# Pairing with a strand: a minibinder against a DUF3467 domain-containing protein

Our target is a bacterial DUF3467 domain-containing protein. Every structure and every outcome here comes from computation; nobody has measured binding in an assay.

Target sequence: MNQPNQPQQINLELGEKEAEGIYSNFVVISHSPAEFVFDFTRMLPGVPKAKVYARIIMTPQHAKSLLRALTENIEKFENQFGEIKMLGGDPGKPFGFQPPPSEKKES

Starting binder sequence: GREKFYELFTKALNIFAKYFSENTNRYLVFDIEALFEVLLQDEKFREVKSPEEFVDAMKELFFSIAEDPEEEEIVRQAARRVLEELQ

Modelled complex:
């Protein structure tokens, strides 16, 4: 859907319950040819199993757009506030991958 | 210290998540800092004073997951993989 000069302004309505939000510390991402599924879960102290609190389903194209937008948003955040750091001050390398160099090598 | 414990915990979770991605279409994305705080509230981890004790506590945790008959087989197998690599 093309816009002539700028994106159509979208009015969002946020219900009172939804405004509280859902805290998630663990996400399971899965896919099929038709869809990506994001199970936002939360593990609590004293609770033996993680519980799925929200399941979000997107088309593959939409999920790809989300990835791009999140990447850009994180870059802007880091440009304004500095590199996002791990707990413990100097955490070393990220989980089994390194931040991309200036010429992007992976992902 | 606490930084070493976090590093060891991160390693364990990465092994666990990698097993899922290699054997299923399920990809696990952890907020490791938040999960680490949950872990430290457990009595078994609050008393830990050394990296060796921390590893022992983690092995105990993953062993209990690996042997839990109510867990999915893939979860049990991932826990066993962590145990193998934490040797």
């Amino acid at each position: 859907m093309n816009q002539p000069n700028q994106p159509q302004q979208i009015n969002l309505e946020l219900g009172e319950k939804e405004a509280e939000g859902i805290y998630s510390n663990f996400v399971v991402i899965s896919h099929s040819p038709a869809e990506f599924v994001f199970d936002f879960t939360r593990m609590l102290p004293g609770v033996p199993k993680a519980k799925v609190y929200a399941r979000i389903i997107m088309t593959p194209q939409h999920a790809k757009s989300l990835l791009r937008a999140l990447t850009e948003n994180i870059e802007k955040f880091e440009n304004q506030f500095g590199e996002i750091k791990m707990l413990g001050g100097d955490p070393g390398k990220p989980f089994g991958f390194q931040p991309p160099p200036s010429e992007k090598k992976e992902s | 210290g606490r930084e070493k414990f976090y590093e060891l915990f991160t390693k364990a979770l990465n092994i666990f998540a990698k097993y899922f991605s290699e054997n299923t279409n399920r990809y696990l994305v952890f907020d490791i800092e938040a999960l680490f705080e949950v872990l430290l509230q457990d009595e078994k981890f609050r008393e830990v004073k050394s990296p060796e004790e921390f590893v022992d506590a983690m092995k105990e945790l993953f062993f209990s997951i690996a042997e839990d008959p109510e867990e999915e087989e893939i979860v049990r197998q991932a826990a066993r993989r962590v145990l193998e690599e934490l040797q």

## Strand 1 and the turn into helix 2

Trial 1 makes three swaps in the binder: N14→I + F30→W + D31→S. N14, on helix 1, has no steady contact with the target. F30, on strand 1, rests against the target's F26. D31, in the loop that follows, pairs backbone to backbone with the target's N25 and also leans on it. Predicted binding is greatly reduced, and the model no longer settles on a placement, so there are no new contacts to read. Perhaps the bulkier tryptophan crowds the spot by F26, but three swaps together can't tell us.

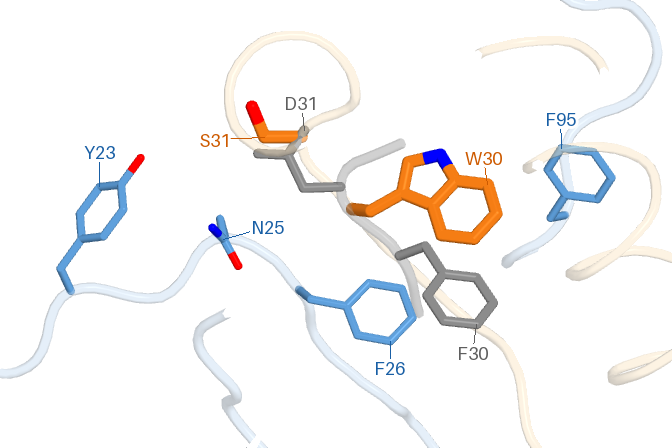
F30→W and D31→S on the binder, old side chains gray and new ones orange, with target residues Y23, N25, F26 and F95 in blue. The close-ups each come from a single predicted structure, whose polar contacts are dashed; only those that persist from model to model count as bonds in the text.

Trial 2 returns to the starting design and tries R2→K + D31→L + E33→H. R2 has no steady contact, D31 holds the target's N25 as before, and E33, on helix 2, sits against the target's L87. Again the predicted binding falls a long way, with no reliable placement. One possible reason is that greasy leucine suits the polar surroundings of N25 less well than aspartate does, though the other two swaps could share the blame.

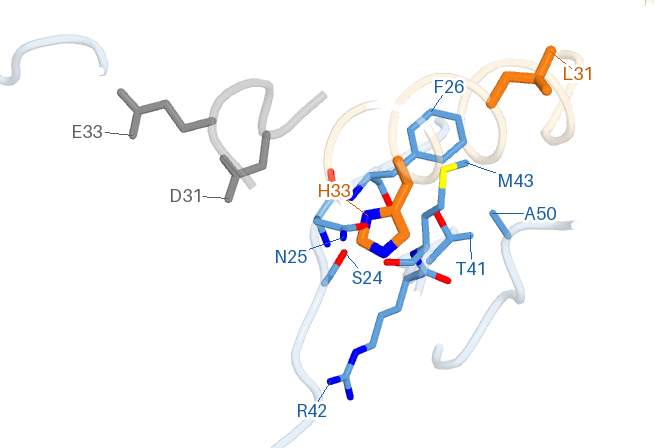
D31→L and E33→H laid onto the earlier design's pose, with target residues including N25, F26 and M43.

Trial 3 is a single swap, E37→Y, on helix 2. E37 makes no steady contact with the target. Predicted binding is unchanged. Y37 finds no steady contact either, although the binder settles slightly differently. With no contact to lose and none gained, a flat result is unsurprising.

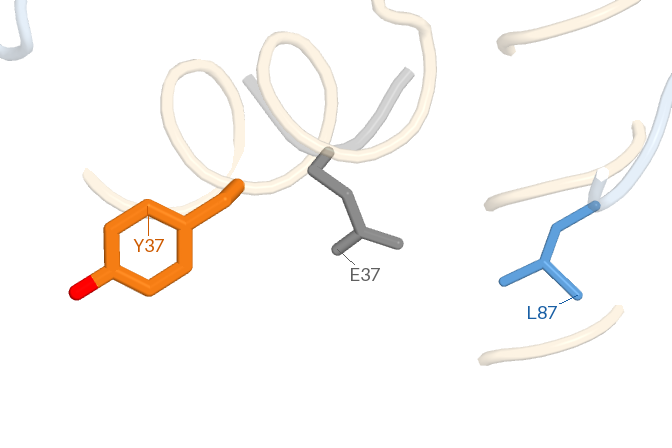
E37→Y on the binder, with target residue L87.

Trial 4 combines N14→W + V29→L + E33→W. N14 is still without a steady contact, and E33 still sits against L87. V29, in the middle of strand 1, pairs its backbone with the target's V27 and rests its side chain on the target's I29. The design is predicted to bind far more weakly, and its placement is again unresolved. Two added tryptophans bring a lot of bulk, which may be the trouble, but V29→L can't be cleared or convicted here.

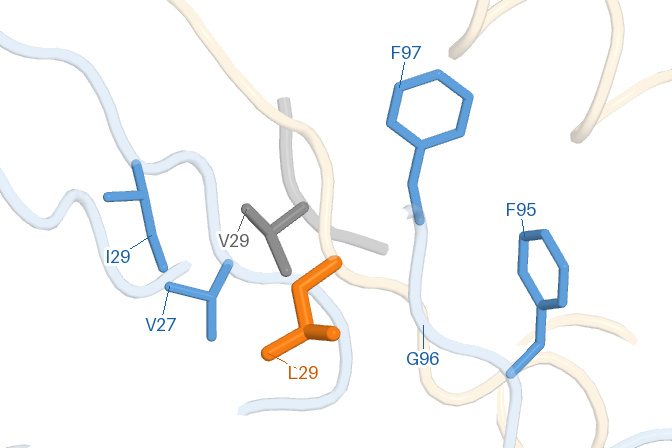
V29→L on the binder, with target residues V27, I29, F95, G96 and F97.

Trial 5 changes one residue, I32→Y, where helix 2 begins. I32 rests on the target's F95. This time predicted binding is improved, and Y32 is carried forward into the running best. Yet Y32 shows no steady contact of its own, and the binder shifts on the target. The swap stands alone, so the gain belongs to it, but the contacts don't explain why.

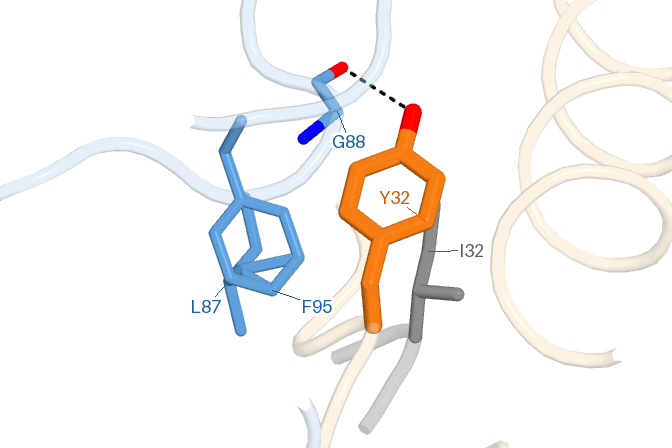
I32→Y on the binder, with target residues L87, G88 and F95.

## Helix 1, strand 1 and the loop near K49

Trial 6 tests Y6→F + Y27→W + E71→Q. Y6, on helix 1, lies against the target's L87. Y27, on strand 1, pairs backbone to backbone with the target's I29. E71, in a loop, only grazes the target's K49. Predicted binding is unchanged. F6 stays on L87, W27 keeps the backbone pairing, and Q71 lightly brushes P48 and K49. The main contacts survive, which probably accounts for the result.

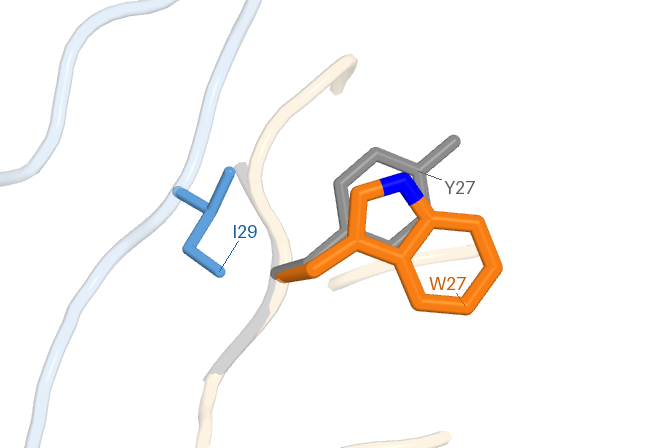
Y27→W, with the old binder laid onto the new pose, and target residue I29.

Trial 7 isolates one of those swaps, Y6→F, with Y6 starting from the same contact with L87. There is no predicted change in affinity. F6 remains against L87 while the pose moves a little. Both side chains are aromatic, so either can plausibly cover a leucine.

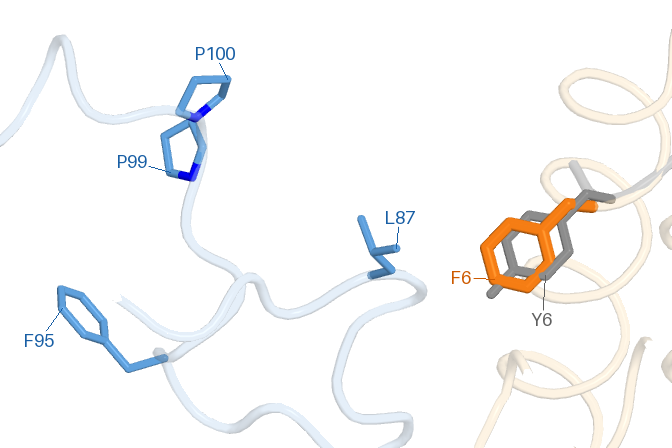
Y6→F on the binder, with target residues L87, F95, P99 and P100.

Trial 8 goes to the loop with D68→P + E71→V. D68 has no steady contact at this stage, and E71 has just its light touch on K49. The predicted binding holds level. Neither P68 nor V71 makes a steady contact. A graze may simply be too little to miss.

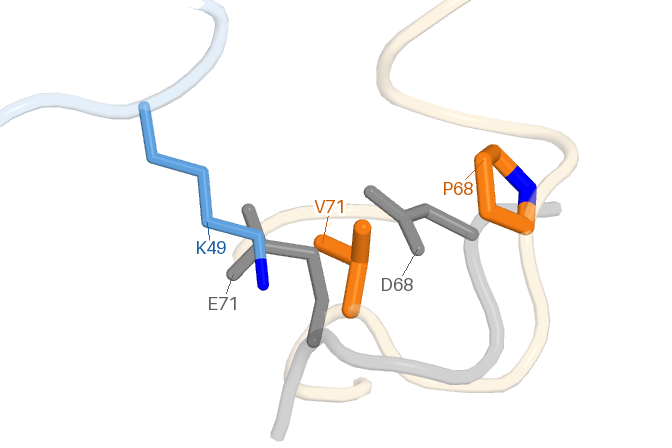
D68→P and E71→V on the binder, with target residue K49.

## The strand core and the face of helix 2

Trial 9 is V29→E + F36→W + Q41→T. V29 has its backbone pairing with the target's V27 and its side chain on the target's I29. F36, on helix 2, has no steady contact, and Q41, further along that helix, rests on the target's P45. The design is predicted to bind more weakly. E29 keeps the backbone pairing but loses I29. T41 stays on P45 and adds a side-chain hydrogen bond to the backbone of G46, W36 touches nothing steadily, and D68 gains a salt bridge with K49. A charged side chain is a likely poor match for greasy I29, though this trial doesn't isolate it.

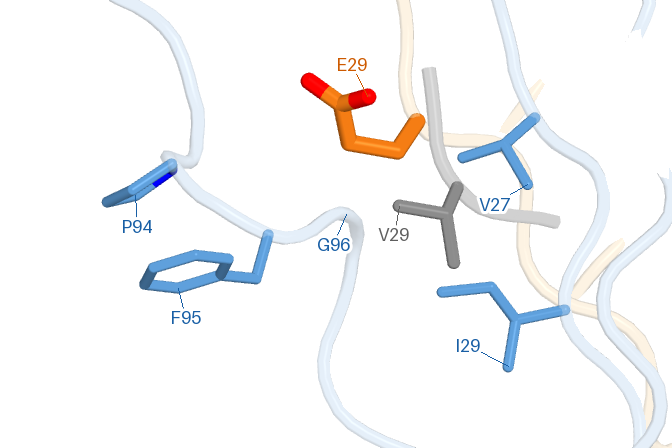
V29→E on the binder, with target residues V27, I29, P94, F95 and G96.

Trial 10 swaps E33→N alone. In the running best, E33 has only a faint contact with L87. Predicted affinity stays where it was. N33 loses even that faint contact, and the pose adjusts. The contact was apparently too slight to matter.

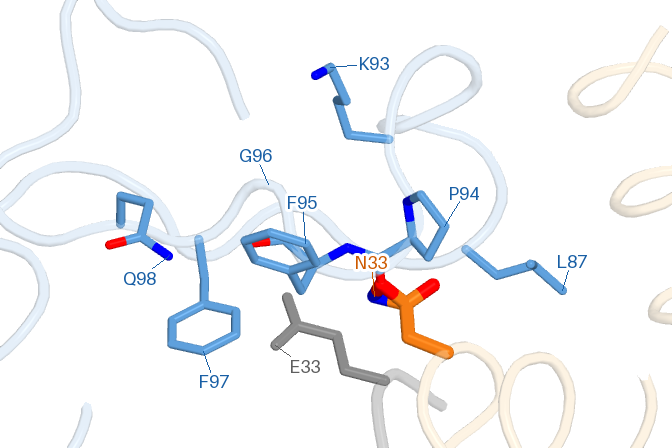
E33→N on the binder, with target residues including L87, F95 and F97.

Trial 11 makes the swaps F30→N + E33→F + F36→N. F30 rests on the target's F26, E33 skims L87, and F36 has no steady contact. Predicted binding drops sharply, and the model can't place the binder with any assurance. Polar asparagine may be a weak partner for F26, but the two helix swaps came along with it.

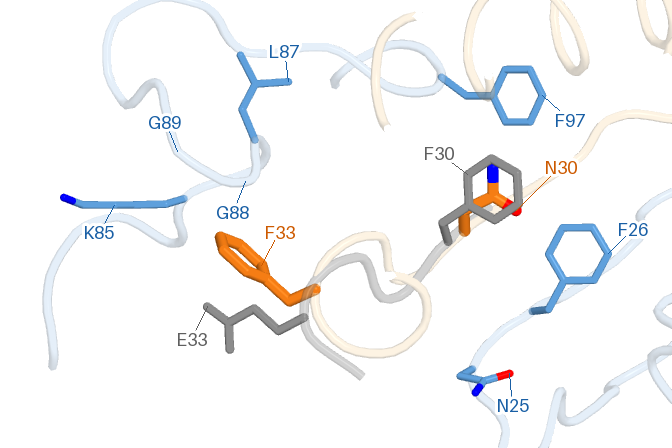
F30→N and E33→F on the binder, with target residues including F26, L87 and G88.

Trial 12 pairs Y27→S + E71→D. Y27 offers its backbone pairing with the target's I29, and E71 its light touch on K49. Predicted binding is improved, so S27 and D71 join Y32 in the running best. S27 keeps the backbone pairing. D71 now forms a salt bridge with K49, and so does the unchanged D68. Negative aspartates beside a positive lysine make a sensible explanation, though Y27→S may contribute too.

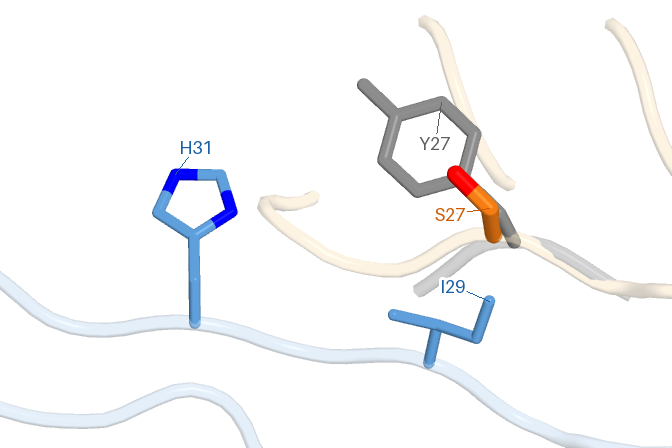
Y27→S on the binder, with target residues I29 and H31.

Trial 13 takes helix 2 again, with E33→N + L35→P. E33 barely reaches L87, while L35 lies against the target's N25, F26 and M43. The result is a large predicted loss. N33 has no steady contact, and P35 keeps only M43. Elsewhere the binder's L28 reaches F26, its V29 reaches V27, and its A34 reaches N25, without rescuing the design. Since E33→N alone was neutral on an earlier running best, suspicion falls on L35→P, probably through lost greasy contact.

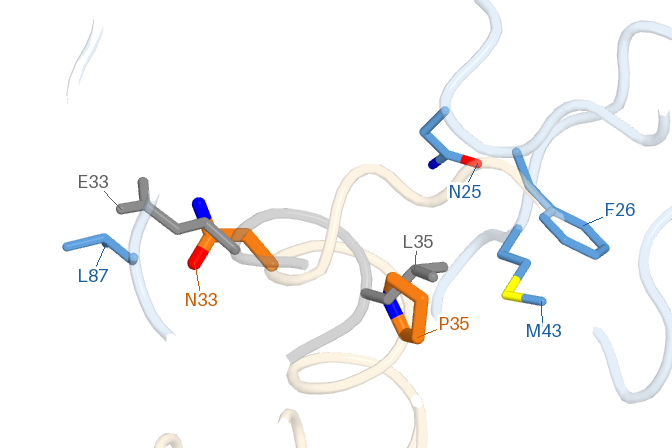
E33→N and L35→P on the binder, with target residues N25, F26, M43 and L87.

## Helix 1 again, and the first residues of strand 1

Trial 14 brings together Y6→N + N14→H + D31→H. In the running best, Y6 lies on L87 and G88, and its side chain hydrogen-bonds to the backbone of L87. N14 lightly meets G88, and D31 has its backbone pairing and side contact with the target's N25. The new design is predicted to bind more weakly. N6 only skims L87, H14 rests on F95, and H31 keeps both of D31's contacts. The lost aromatic ring at position 6 is a reasonable suspect, not a proven one.

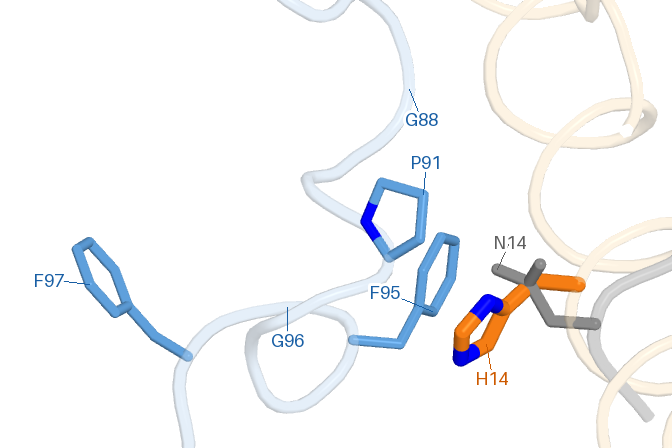
N14→H on the binder, with target residues G88, P91, F95, G96 and F97.

Trial 15 sets T10→L + R26→W + D68→R. T10, on helix 1, rests on G88. R26, on strand 1, lies along the target's V28 and S30, and D68 has its salt bridge with K49. Predicted binding is much reduced. L10 hardly meets G88, W26 stays on V28 and S30, and R68 has no steady contact, while the binder's L28 gains F26. Putting a positive arginine near a positive lysine probably hurts, but its share can't be separated.

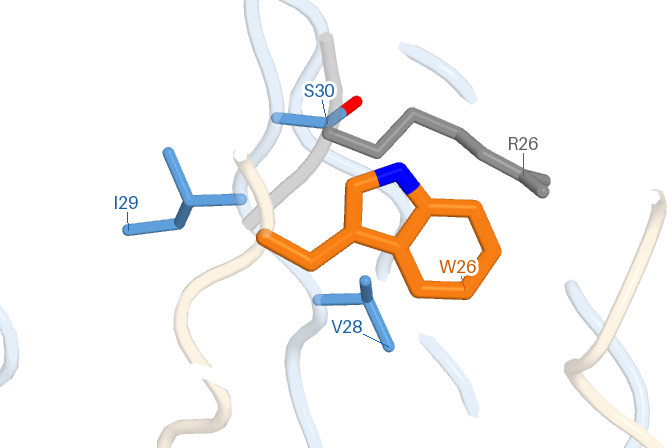
R26→W on the binder, with target residues V28, I29 and S30.

Trial 16 is the single swap L28→D, on strand 1. L28 rests on the target's V28. Despite the new charge, predicted binding is unchanged. D28 lies against F26 instead, the binder's V29 gains V27, and its V38 gains L44, while R26 lets go of S30. Gains and losses may roughly cancel.

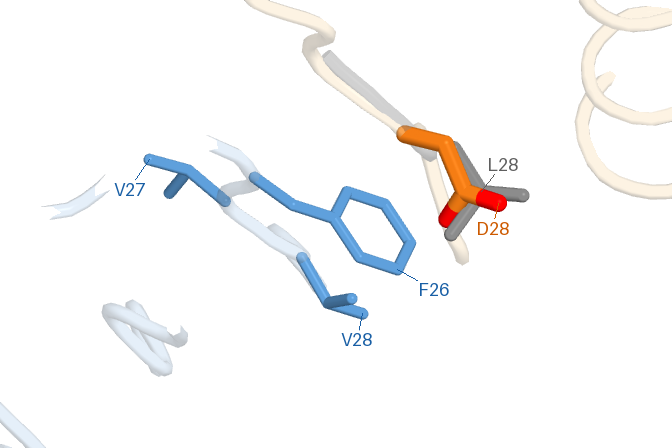
L28→D on the binder, with target residues F26, V27 and V28.

Trial 17 combines F20→V + R26→T + E33→P. F20, on helix 1, has no steady contact, R26 covers the target's V28 and S30, and E33 has its faint contact with L87. The design is predicted to bind more tightly, and V20, T26 and P33 enter the running best. T26 forms a hydrogen bond to S30. V20 and P33 touch nothing steadily, while the binder's L28 gains F26 and its V29 gains V27. Small, polar threonine seems a good match for polar S30, though the credit belongs to the set.

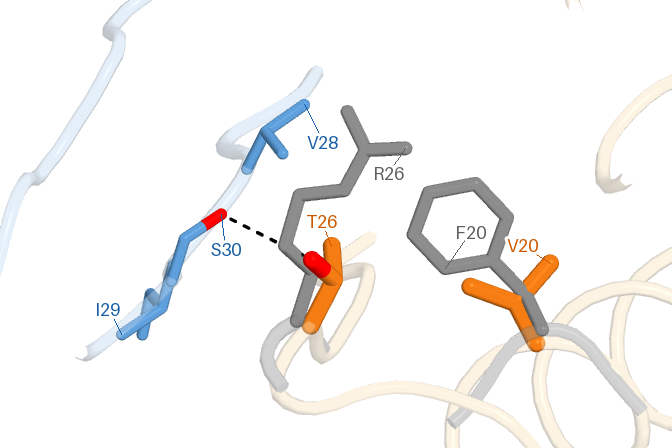
F20→V and R26→T on the binder, with target residues V28, I29 and S30.

Trial 18 applies T26→I + F30→N + L35→A. T26 has its hydrogen bond to S30, F30 rests on F26, and L35 covers the target's N25 and M43. Predicted binding falls steeply. I26 only skims V28, I29 and S30. N30 still lies on F26, but A35 reaches nothing steadily. The binder's N25 loses its backbone hydrogen bonds with the target's H31, and V38 loses M43. Small alanine likely leaves a gap where leucine sat, but all three swaps are candidates.

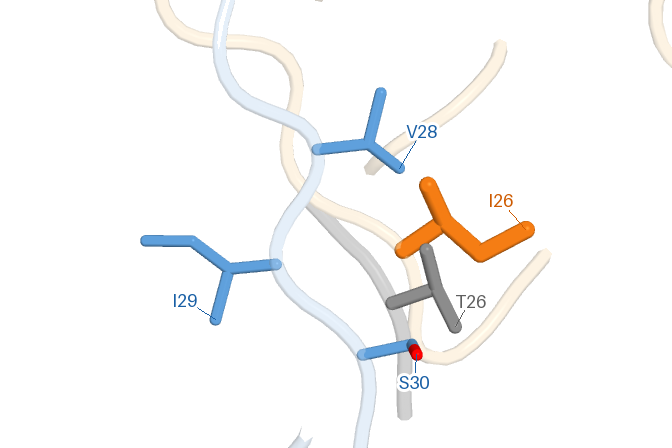
T26→I on the binder, with target residues V28, I29 and S30.

Trial 19 revisits Y6→F, now on the latest running best, where Y6 lies against L87. Once more, predicted binding is unchanged. F6 covers L87 and G88, and Y32 picks up G89. An aromatic ring at position 6 still appears to be enough.

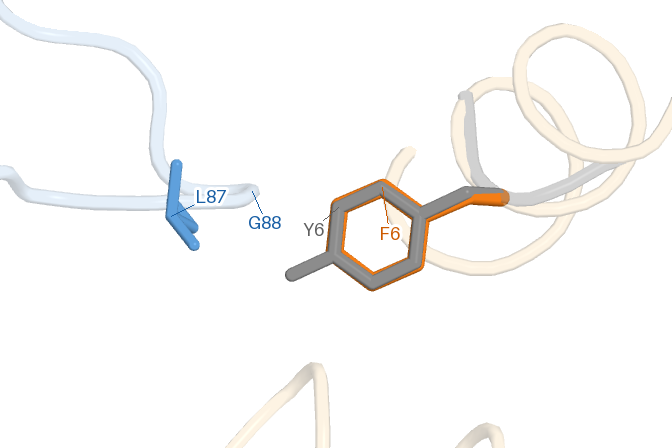
Y6→F on the binder, with target residues L87 and G88.

## The design that stands at the end

The overall best is the design from trial 17. It differs from the start by F20→V + R26→T + Y27→S + I32→Y + E33→P + E71→D, and its predicted binding is far better than the starting design's.

Final binder sequence: GREKFYELFTKALNIFAKYVSENTNTSLVFDYPALFEVLLQDEKFREVKSPEEFVDAMKELFFSIAEDPEDEEIVRQAARRVLEELQ

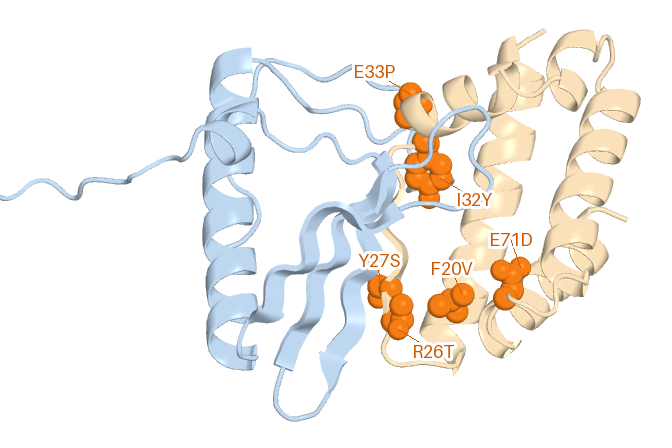
The whole final complex, target pale blue and binder pale orange, with the side chains that differ from the start as orange spheres.

## What this target wants from a binder

The predictions favor a binder strand that pairs with the target's strand from N25 to H31. In the final model, the binder's N25, S27, V29 and D31 carry that backbone pairing. At position 27, serine and tryptophan both keep it, so the side chain there looks flexible.

Around the strand, side chains should match their neighbors. Keep a greasy residue at 29, facing the target's I29, and phenylalanine at 30, against F26. Replacements at both positions appear only in weaker designs, always alongside other swaps. Position 28 is more forgiving, since aspartate is tolerated. At 26, threonine suits S30, while tryptophan and isoleucine appear in designs that fall far behind. Aspartate at 31 is the safe choice, because serine, leucine and histidine all arrive in losing combinations.

On helix 2, the predictions favor tyrosine at 32, the clearest single gain. They also favor leucine at 35, over the target's N25 and M43, with proline and alanine best avoided. V38 and Q41 extend this contact to M43 and P45. Position 33 matters less: asparagine alone changes nothing.

On helix 1, keep an aromatic residue at 6 for L87; tyrosine and phenylalanine do equally well. T10 and N14 add contacts with G88. Near K49, acids at 68 and 71 look helpful, and a positive charge looks unwise, though no single swap proves either point.